Engineer: The target is the RsbT co-antagonist protein RsbRD N-terminal domain-containing protein: MRADTFAKLVTLETLVDAEIGHFLEQRAPGMDRFREGIVTRVSDLVDQIDALDAVAAARVYDAIVDFLAELPEDDAGIVEATLRFKRAVDRVVARGMEARDLAQASTWATVLDELLEELADEYHAAVRPGGEVRPREYLRAQFLLERAREAAERILWAADAGAEQEAELRDEMDRLLFAVRSRRLKPTEVDFLIRAPQRLARRWRPSTLSRIGGFVIGQLLRRRSAPRQEPRNP

The starting nanobody is: ELQLVESGGGLVQAGGSLTVSCAASGRTSSIAYMGWSRQAPGKERELVAVILSGGITAYADTVKGRFTISRDNAKNTLYLQMNSLKPEDTAMYYCAAATFLSSVFDYWGQGTQVTVSG

Folding the sequences together gives this model.
Amino acid sequence: MRADTFAKLVTLETLVDAEIGHFLEQRAPGMDRFREGIVTRVSDLVDQIDALDAVAAARVYDAIVDFLAELPEDDAGIVEATLRFKRAVDRVVARGMEARDLAQASTWATVLDELLEELADEYHAAVRPGGEVRPREYLRAQFLLERAREAAERILWAADAGAEQEAELRDEMDRLLFAVRSRRLKPTEVDFLIRAPQRLARRWRPSTLSRIGGFVIGQLLRRRSAPRQEPRNP
Amino acid sequence: ELQLVESGGGLVQAGGSLTVSCAASGRTSSIAYMGWSRQAPGKERELVAVILSGGITAYADTVKGRFTISRDNAKNTLYLQMNSLKPEDTAMYYCAAATFLSSVFDYWGQGTQVTVSG
């Protein structure tokens, strides 16, 4: 499984979380319409995953079908079903990626970039030029941003970054968090704030450098003699 | 590592109120869900209340309307305000957290005892 397929799986999972969060706040018009809304929200991502990895797409589709079939009416049961869905996505990842790939800064830099691009789209949809805020789109933007902050921390830990690099990336993520939570910025102003952490993380992303990849890989190995890893619980 | 420490348990009379707290430290930015579970003697652990990203809350039917979960992000502290307490609310109350790549609550506190008499 490629890092861009993994980034789309993380994004899909995050959007499902946001849709569940919205349903827990507002139950109207009911469970059947909510199930349809989940399918509508994630269908484009499933198609994008299918274009990259048809096996991963089929397995994620099955996980979505099973999740929608088991949704109960009570709030705690809905949360528990959502956690089971996240476990099913983690199994799709575990079948397609090795633990060493999930531990690389380049993997999480790819995830951060995908999440920030989706955040830009959701914030544009949420905050109208006249200042009107659409709560469903805004909730998705909030979930994407919180997941992007986790991806940023995983970059820093995997890269064993120095204190200055850590402070730079954290400061830009914190500025973005404050801006999004305020709801006061125009979408184009948030786009500008998104560029800074994308630019900072680009130093760890793979690019067209595969054409000269031996030099770049050699430098990365010299910088990362003993990377830290966060334990994972599938 | 993410660490969770509960406090505020104790003895309270039926109909009374109590607030329990959970201080979170370490990688708090990785938290997707935080919540409270409880376990009475001889019973299975049950999910009581959850707070999601964006401040969305969910409750077990047995506590809905009586309990309020909240989080102070500045202090990284989770609260459970328990009102109209009943003897059947007597349990060990555990703070729990799930991260964005977790399939379960992976991080647990030591628990705090709540005993409701009368």

Analyst: All structures and binding effects here come from computation, not measurement.

Engineer: Numbering each chain sequentially, does the binder's R27->H in CDR1, with Y59->S in CDR2, favour binding or disfavour it?

Analyst: Neither, the predictions suggest, so the start remains the running best. Binder R27 sits near the like-charged target R154, whereas H27 just grazes target W157. Position 59 brushes target D75 and A76 either way. Binder S53 loses its hydrogen bond to target E146, perhaps offsetting any relief from repulsion.

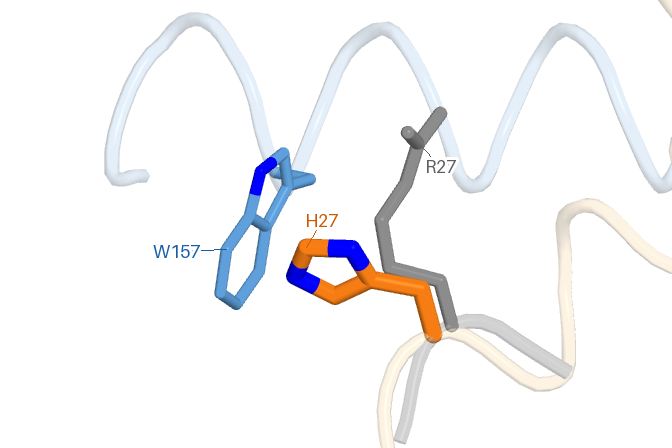
R27->H beside target W157, with the old binder laid onto the new pose (old side chain gray, new orange, target blue). In every panel, a dashed line is a polar contact in that particular model; a bond that most other predictions lack is treated as absent in the text.

Engineer: Tell me whether the S53->P variant, in CDR2, gains or loses affinity.

Analyst: It gains predicted affinity and becomes the running best. Proline gives up serine's hydrogen bond to target E146 but still rests against target F143. Binder L47, L52 and L101 pick up contacts, while I56 leaves target L24. Proline's rigid ring may hold the loop in a helpful shape.

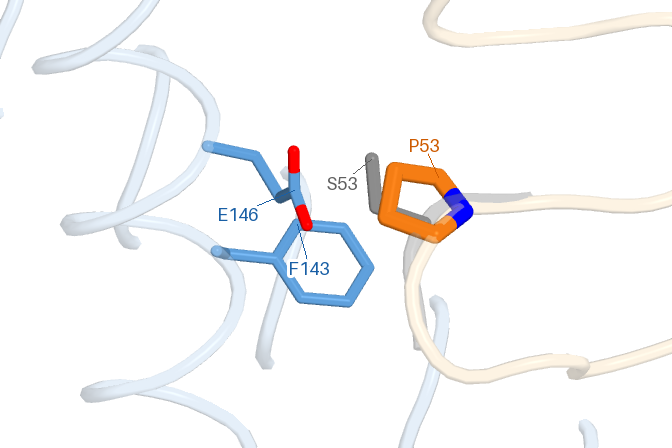
S53->P with target F143 and E146.

Engineer: Is Y33->L in CDR1, with S103->W in CDR3, an upgrade over the running best?

Analyst: No, it's a large predicted downgrade. Y33 hydrogen-bonds to target D17 and lies against V79 and L83, while S103 fits against target K86 and R87, hydrogen-bonding to R87 and D90. Both hydroxyls disappear, and tryptophan adds considerable bulk. The variant cannot be placed reliably, so its contacts are unknown and neither substitution can be singled out.

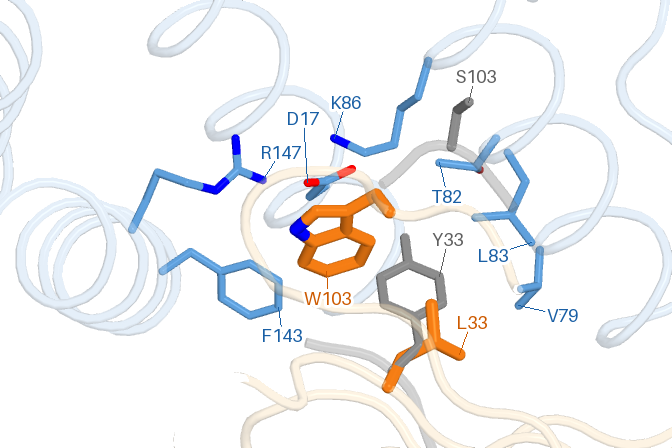
Y33->L and S103->W amid target residues including D17, V79, L83 and K86.

Engineer: Would P53->S with I56->R, both in CDR2, be expected to raise or lower binding?

Analyst: Lower it sharply, most likely, and no dependable pose emerges. P53 contacts target F143, and I56 contacts target G21, E25 and L139. Serine merely restores the starting residue, which points to arginine as the main problem. A long, charged chain probably fits poorly where compact isoleucine sits, even with a glutamate nearby.

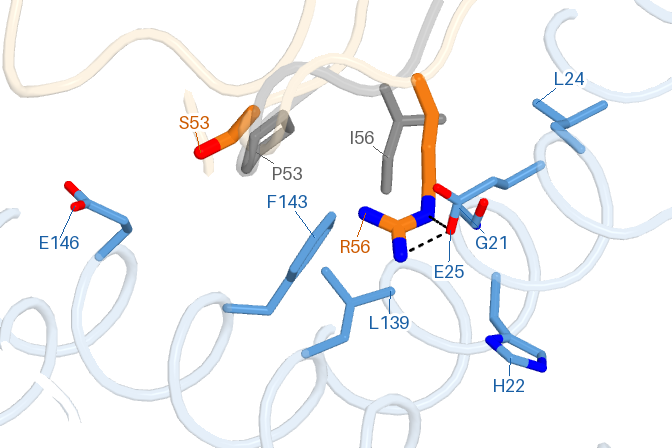
P53->S and I56->R near target G21, E25, L139 and F143.

Engineer: Would the variant with Y33->R and S103->W be expected to bind less well than the running best?

Analyst: Yes, much weaker binding is predicted, again without a trustworthy pose. Arginine could in principle pair with target D17, but it removes the ring lying against target V79 and L83. Both variants at binder position 33 include W103, so crowding by tryptophan could also explain both results.

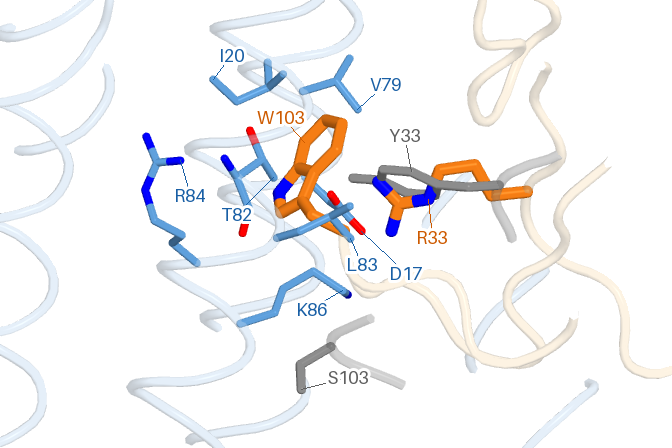
Y33->R and S103->W laid onto the earlier design's pose, near target D17, V79, L83 and K86.

Engineer: True or false: F100->N in CDR3 would cost the binder some of its binding.

Analyst: True, much of the predicted binding is lost. F100 lies along target E146, R147 and E150 and makes backbone hydrogen bonds. The variant's placement is uncertain, but small, polar asparagine probably cannot cover the carbon stems of those charged residues as a ring does.

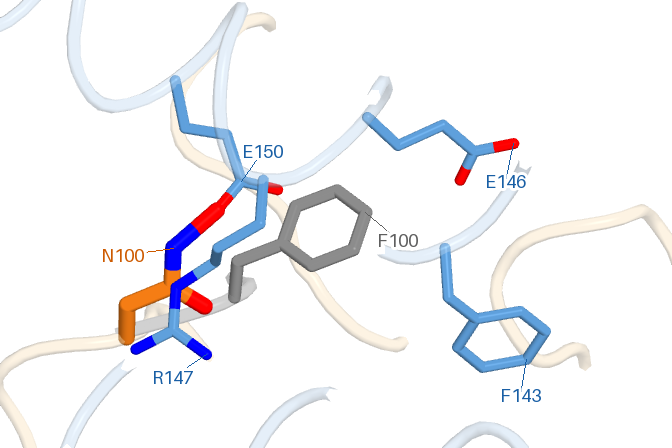
F100->N with target F143, E146, R147 and E150.

Engineer: Does R27->Y in CDR1, with L101->F in CDR3, favour binding or disfavour it?

Analyst: Neither, it seems from the predictions, so the pair is not kept. Y27 trades the like-charge approach to target R154 for a hydrogen bond and packing with E150. F101 keeps leucine's contacts with target W108, E150 and R154, adding V10 and R147. However, the pose shifts and binder F100 and S103 lose backbone hydrogen bonds on balance, possibly cancelling the gains.

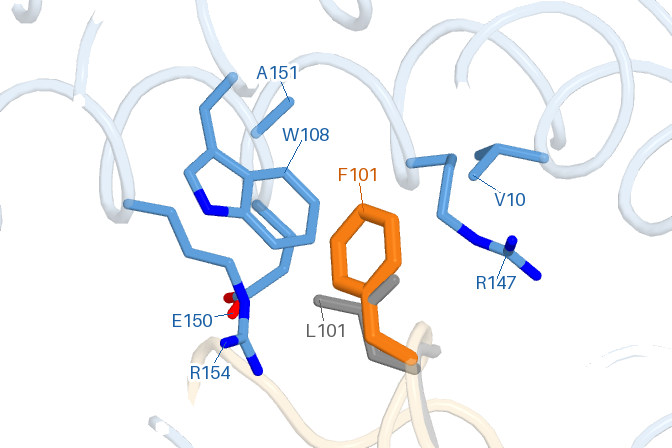
L101->F with target V10, W108, R147, E150, A151 and R154.

Engineer: Tell me whether pairing I56->Y with L101->F gains or loses affinity.

Analyst: It loses a great deal of modelled affinity. F101 makes the same broader contacts, while Y56 keeps target E25 and L139 but exchanges G21 for F143. Binder F100 loses a backbone hydrogen bond, and binder K64 nears the like-charged target R27. Since the previous variant tolerates F101, tyrosine's bulk is the likelier cause.

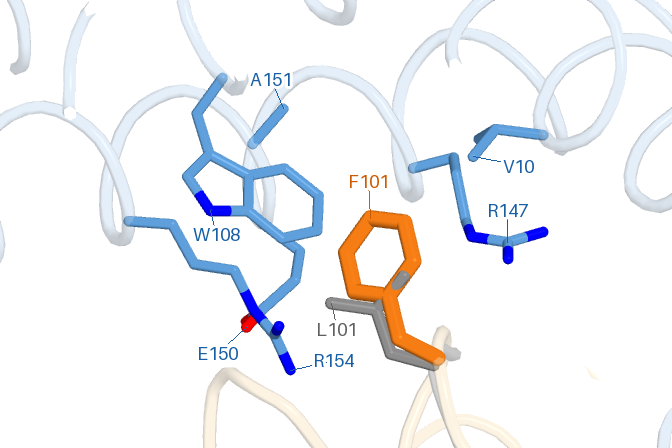
L101->F in this variant, surrounded by target residues including V10, W108 and R154.

Engineer: Is G54->F in CDR2 an upgrade over the running best?

Analyst: Yes, it's a predicted upgrade, carried forward alongside P53. Glycine only skims target Q142, whereas phenylalanine settles against Q142, F143 and E146, plausibly covering unused helix surface. Binder Y59 and D61 also gain backbone hydrogen bonds to target A76 and D74 respectively, although the latter pairing brings like charges together.

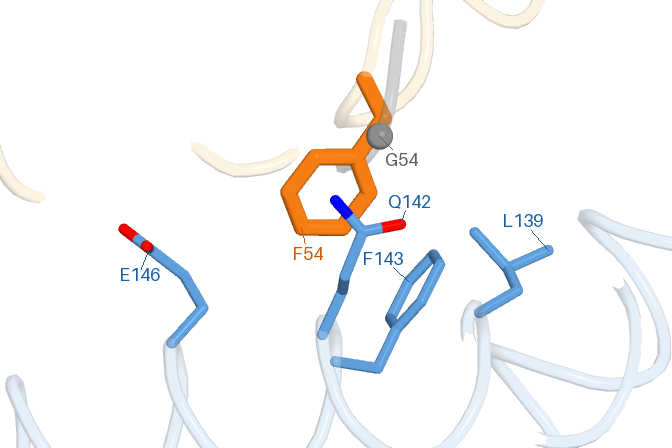
G54->F with target L139, Q142, F143 and E146.

Engineer: Relative to that running best, would F100->I be expected to raise or lower binding?

Analyst: Lower it, most likely. Isoleucine preserves the packing and backbone hydrogen bond with target R147, but touches E150 in place of E146. Taken with the asparagine result, this suggests that the position prefers a broad, flat ring and that hydrophobicity alone is insufficient.

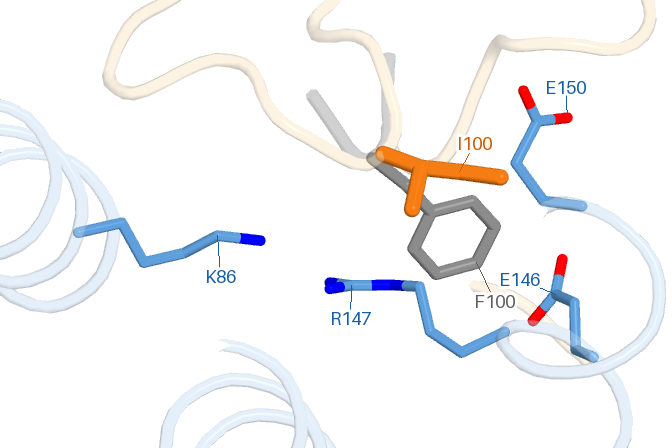
F100->I with target K86, E146, R147 and E150.

Engineer: Would weaker binding be expected from P53->N with S103->D?

Analyst: Yes, far weaker binding is predicted. N53 still meets target F143, but D103 loses serine's packing against target K86 and R87 and its hydrogen bond to D90, which it now hardly reaches. Repulsion between the aspartates is plausible, though losing proline's rigidity may contribute too.

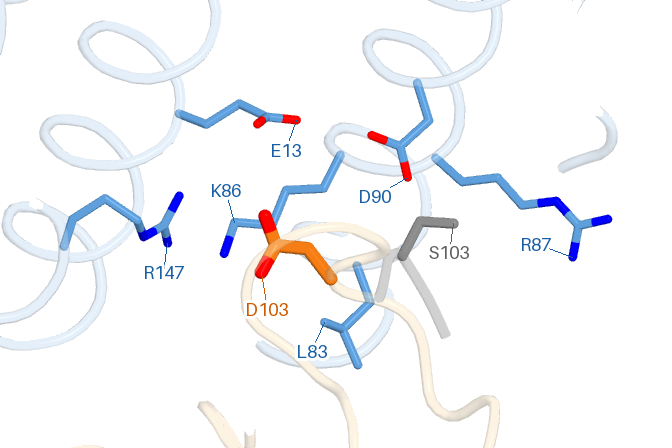
S103->D near target residues including K86, R87 and D90.

Engineer: True or false: A98->L with L101->F, both in CDR3, would cost some binding.

Analyst: False; predicted binding rises greatly, making this the running best. A98 has no lasting contact, while L98 lightly touches target L83. F101 extends leucine's contacts with target W108 and R154 to V10, R147, E150 and A151, and binder S30 gains a hydrogen bond to target E150. The ring appears to fill its site better, but its earlier pairings bring no gain, so the credit belongs to both substitutions together.

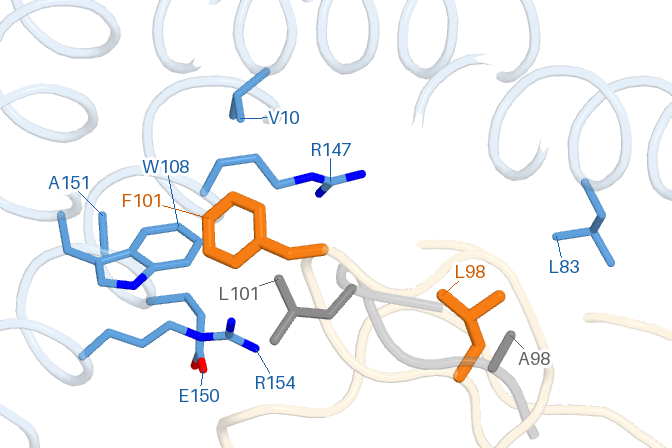
A98->L and L101->F with target residues including V10, L83, W108 and R154.

Engineer: Does S30->W in CDR1 favour binding or disfavour it?

Analyst: Disfavours it, by prediction. Tryptophan lies against target E150 and N233 but forfeits serine's hydrogen bond to E150, and binder F100 loses its backbone hydrogen bond to target R154. The added surface apparently fails to repay those polar contacts.

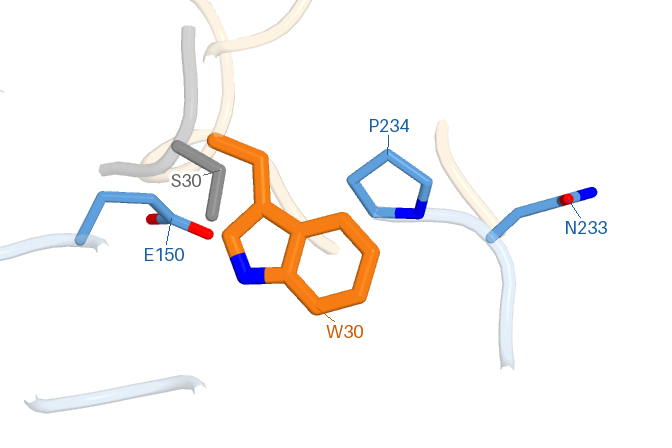
S30->W with target E150, N233 and P234.

Engineer: Tell me whether L52->Q in CDR2, with L98->F in CDR3, gains or loses affinity.

Analyst: It loses computed affinity. L52 nestles against target L24, whereas polar glutamine only brushes D17, I20, G21 and L24. F98 meets target L83 more fully, yet binder S30 and Y59 lose their hydrogen bonds to the target. Either substitution could be responsible.

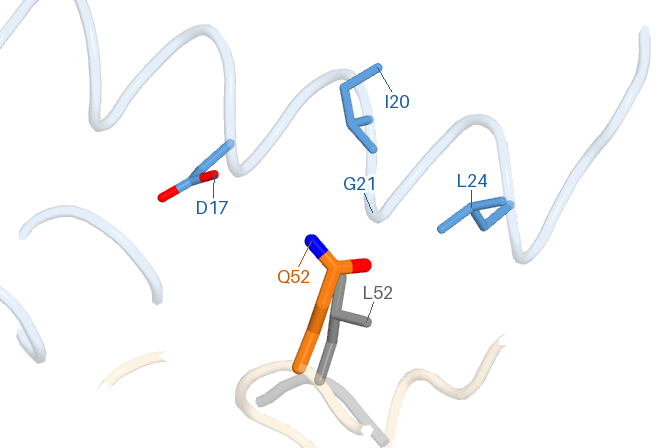
L52->Q with target D17, I20, G21 and L24.

Engineer: Which design ranks highest overall?

Analyst: The one carrying S53->P, G54->F, A98->L and L101->F, predicted to bind far better than the start: ELQLVESGGGLVQAGGSLTVSCAASGRTSSIAYMGWSRQAPGKERELVAVILPFGITAYADTVKGRFTISRDNAKNTLYLQMNSLKPEDTAMYYCAALTFFSSVFDYWGQGTQVTVSG

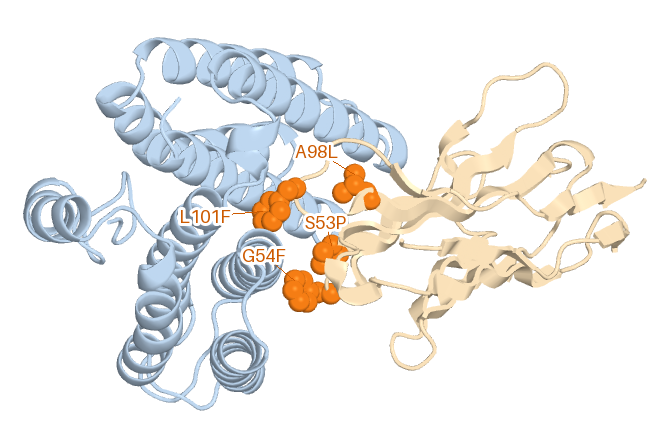
The whole final complex, with the target pale blue, the binder pale orange and side chains that differ from the start as orange spheres.

Engineer: What does this target want from a binder?

Analyst: The predictions favour aromatic rings against its helices: binder F54 on target Q142, F143 and E146, binder F100 along target R147, and binder F101, paired with L98, against target V10, W108 and R154. In CDR2 they favour proline at 53 and aliphatic side chains at 52 and 56. They also favour keeping the hydroxyls of binder S30, Y33 and S103, residues that hydrogen-bond to target E150, D17 and D90 respectively.

They argue against removing the ring at binder position 100 or putting tryptophan at 30. Bulk or charge at 56 and 103, a polar residue at 52 and replacement of Y33 also look unfavourable, although that evidence comes from paired substitutions.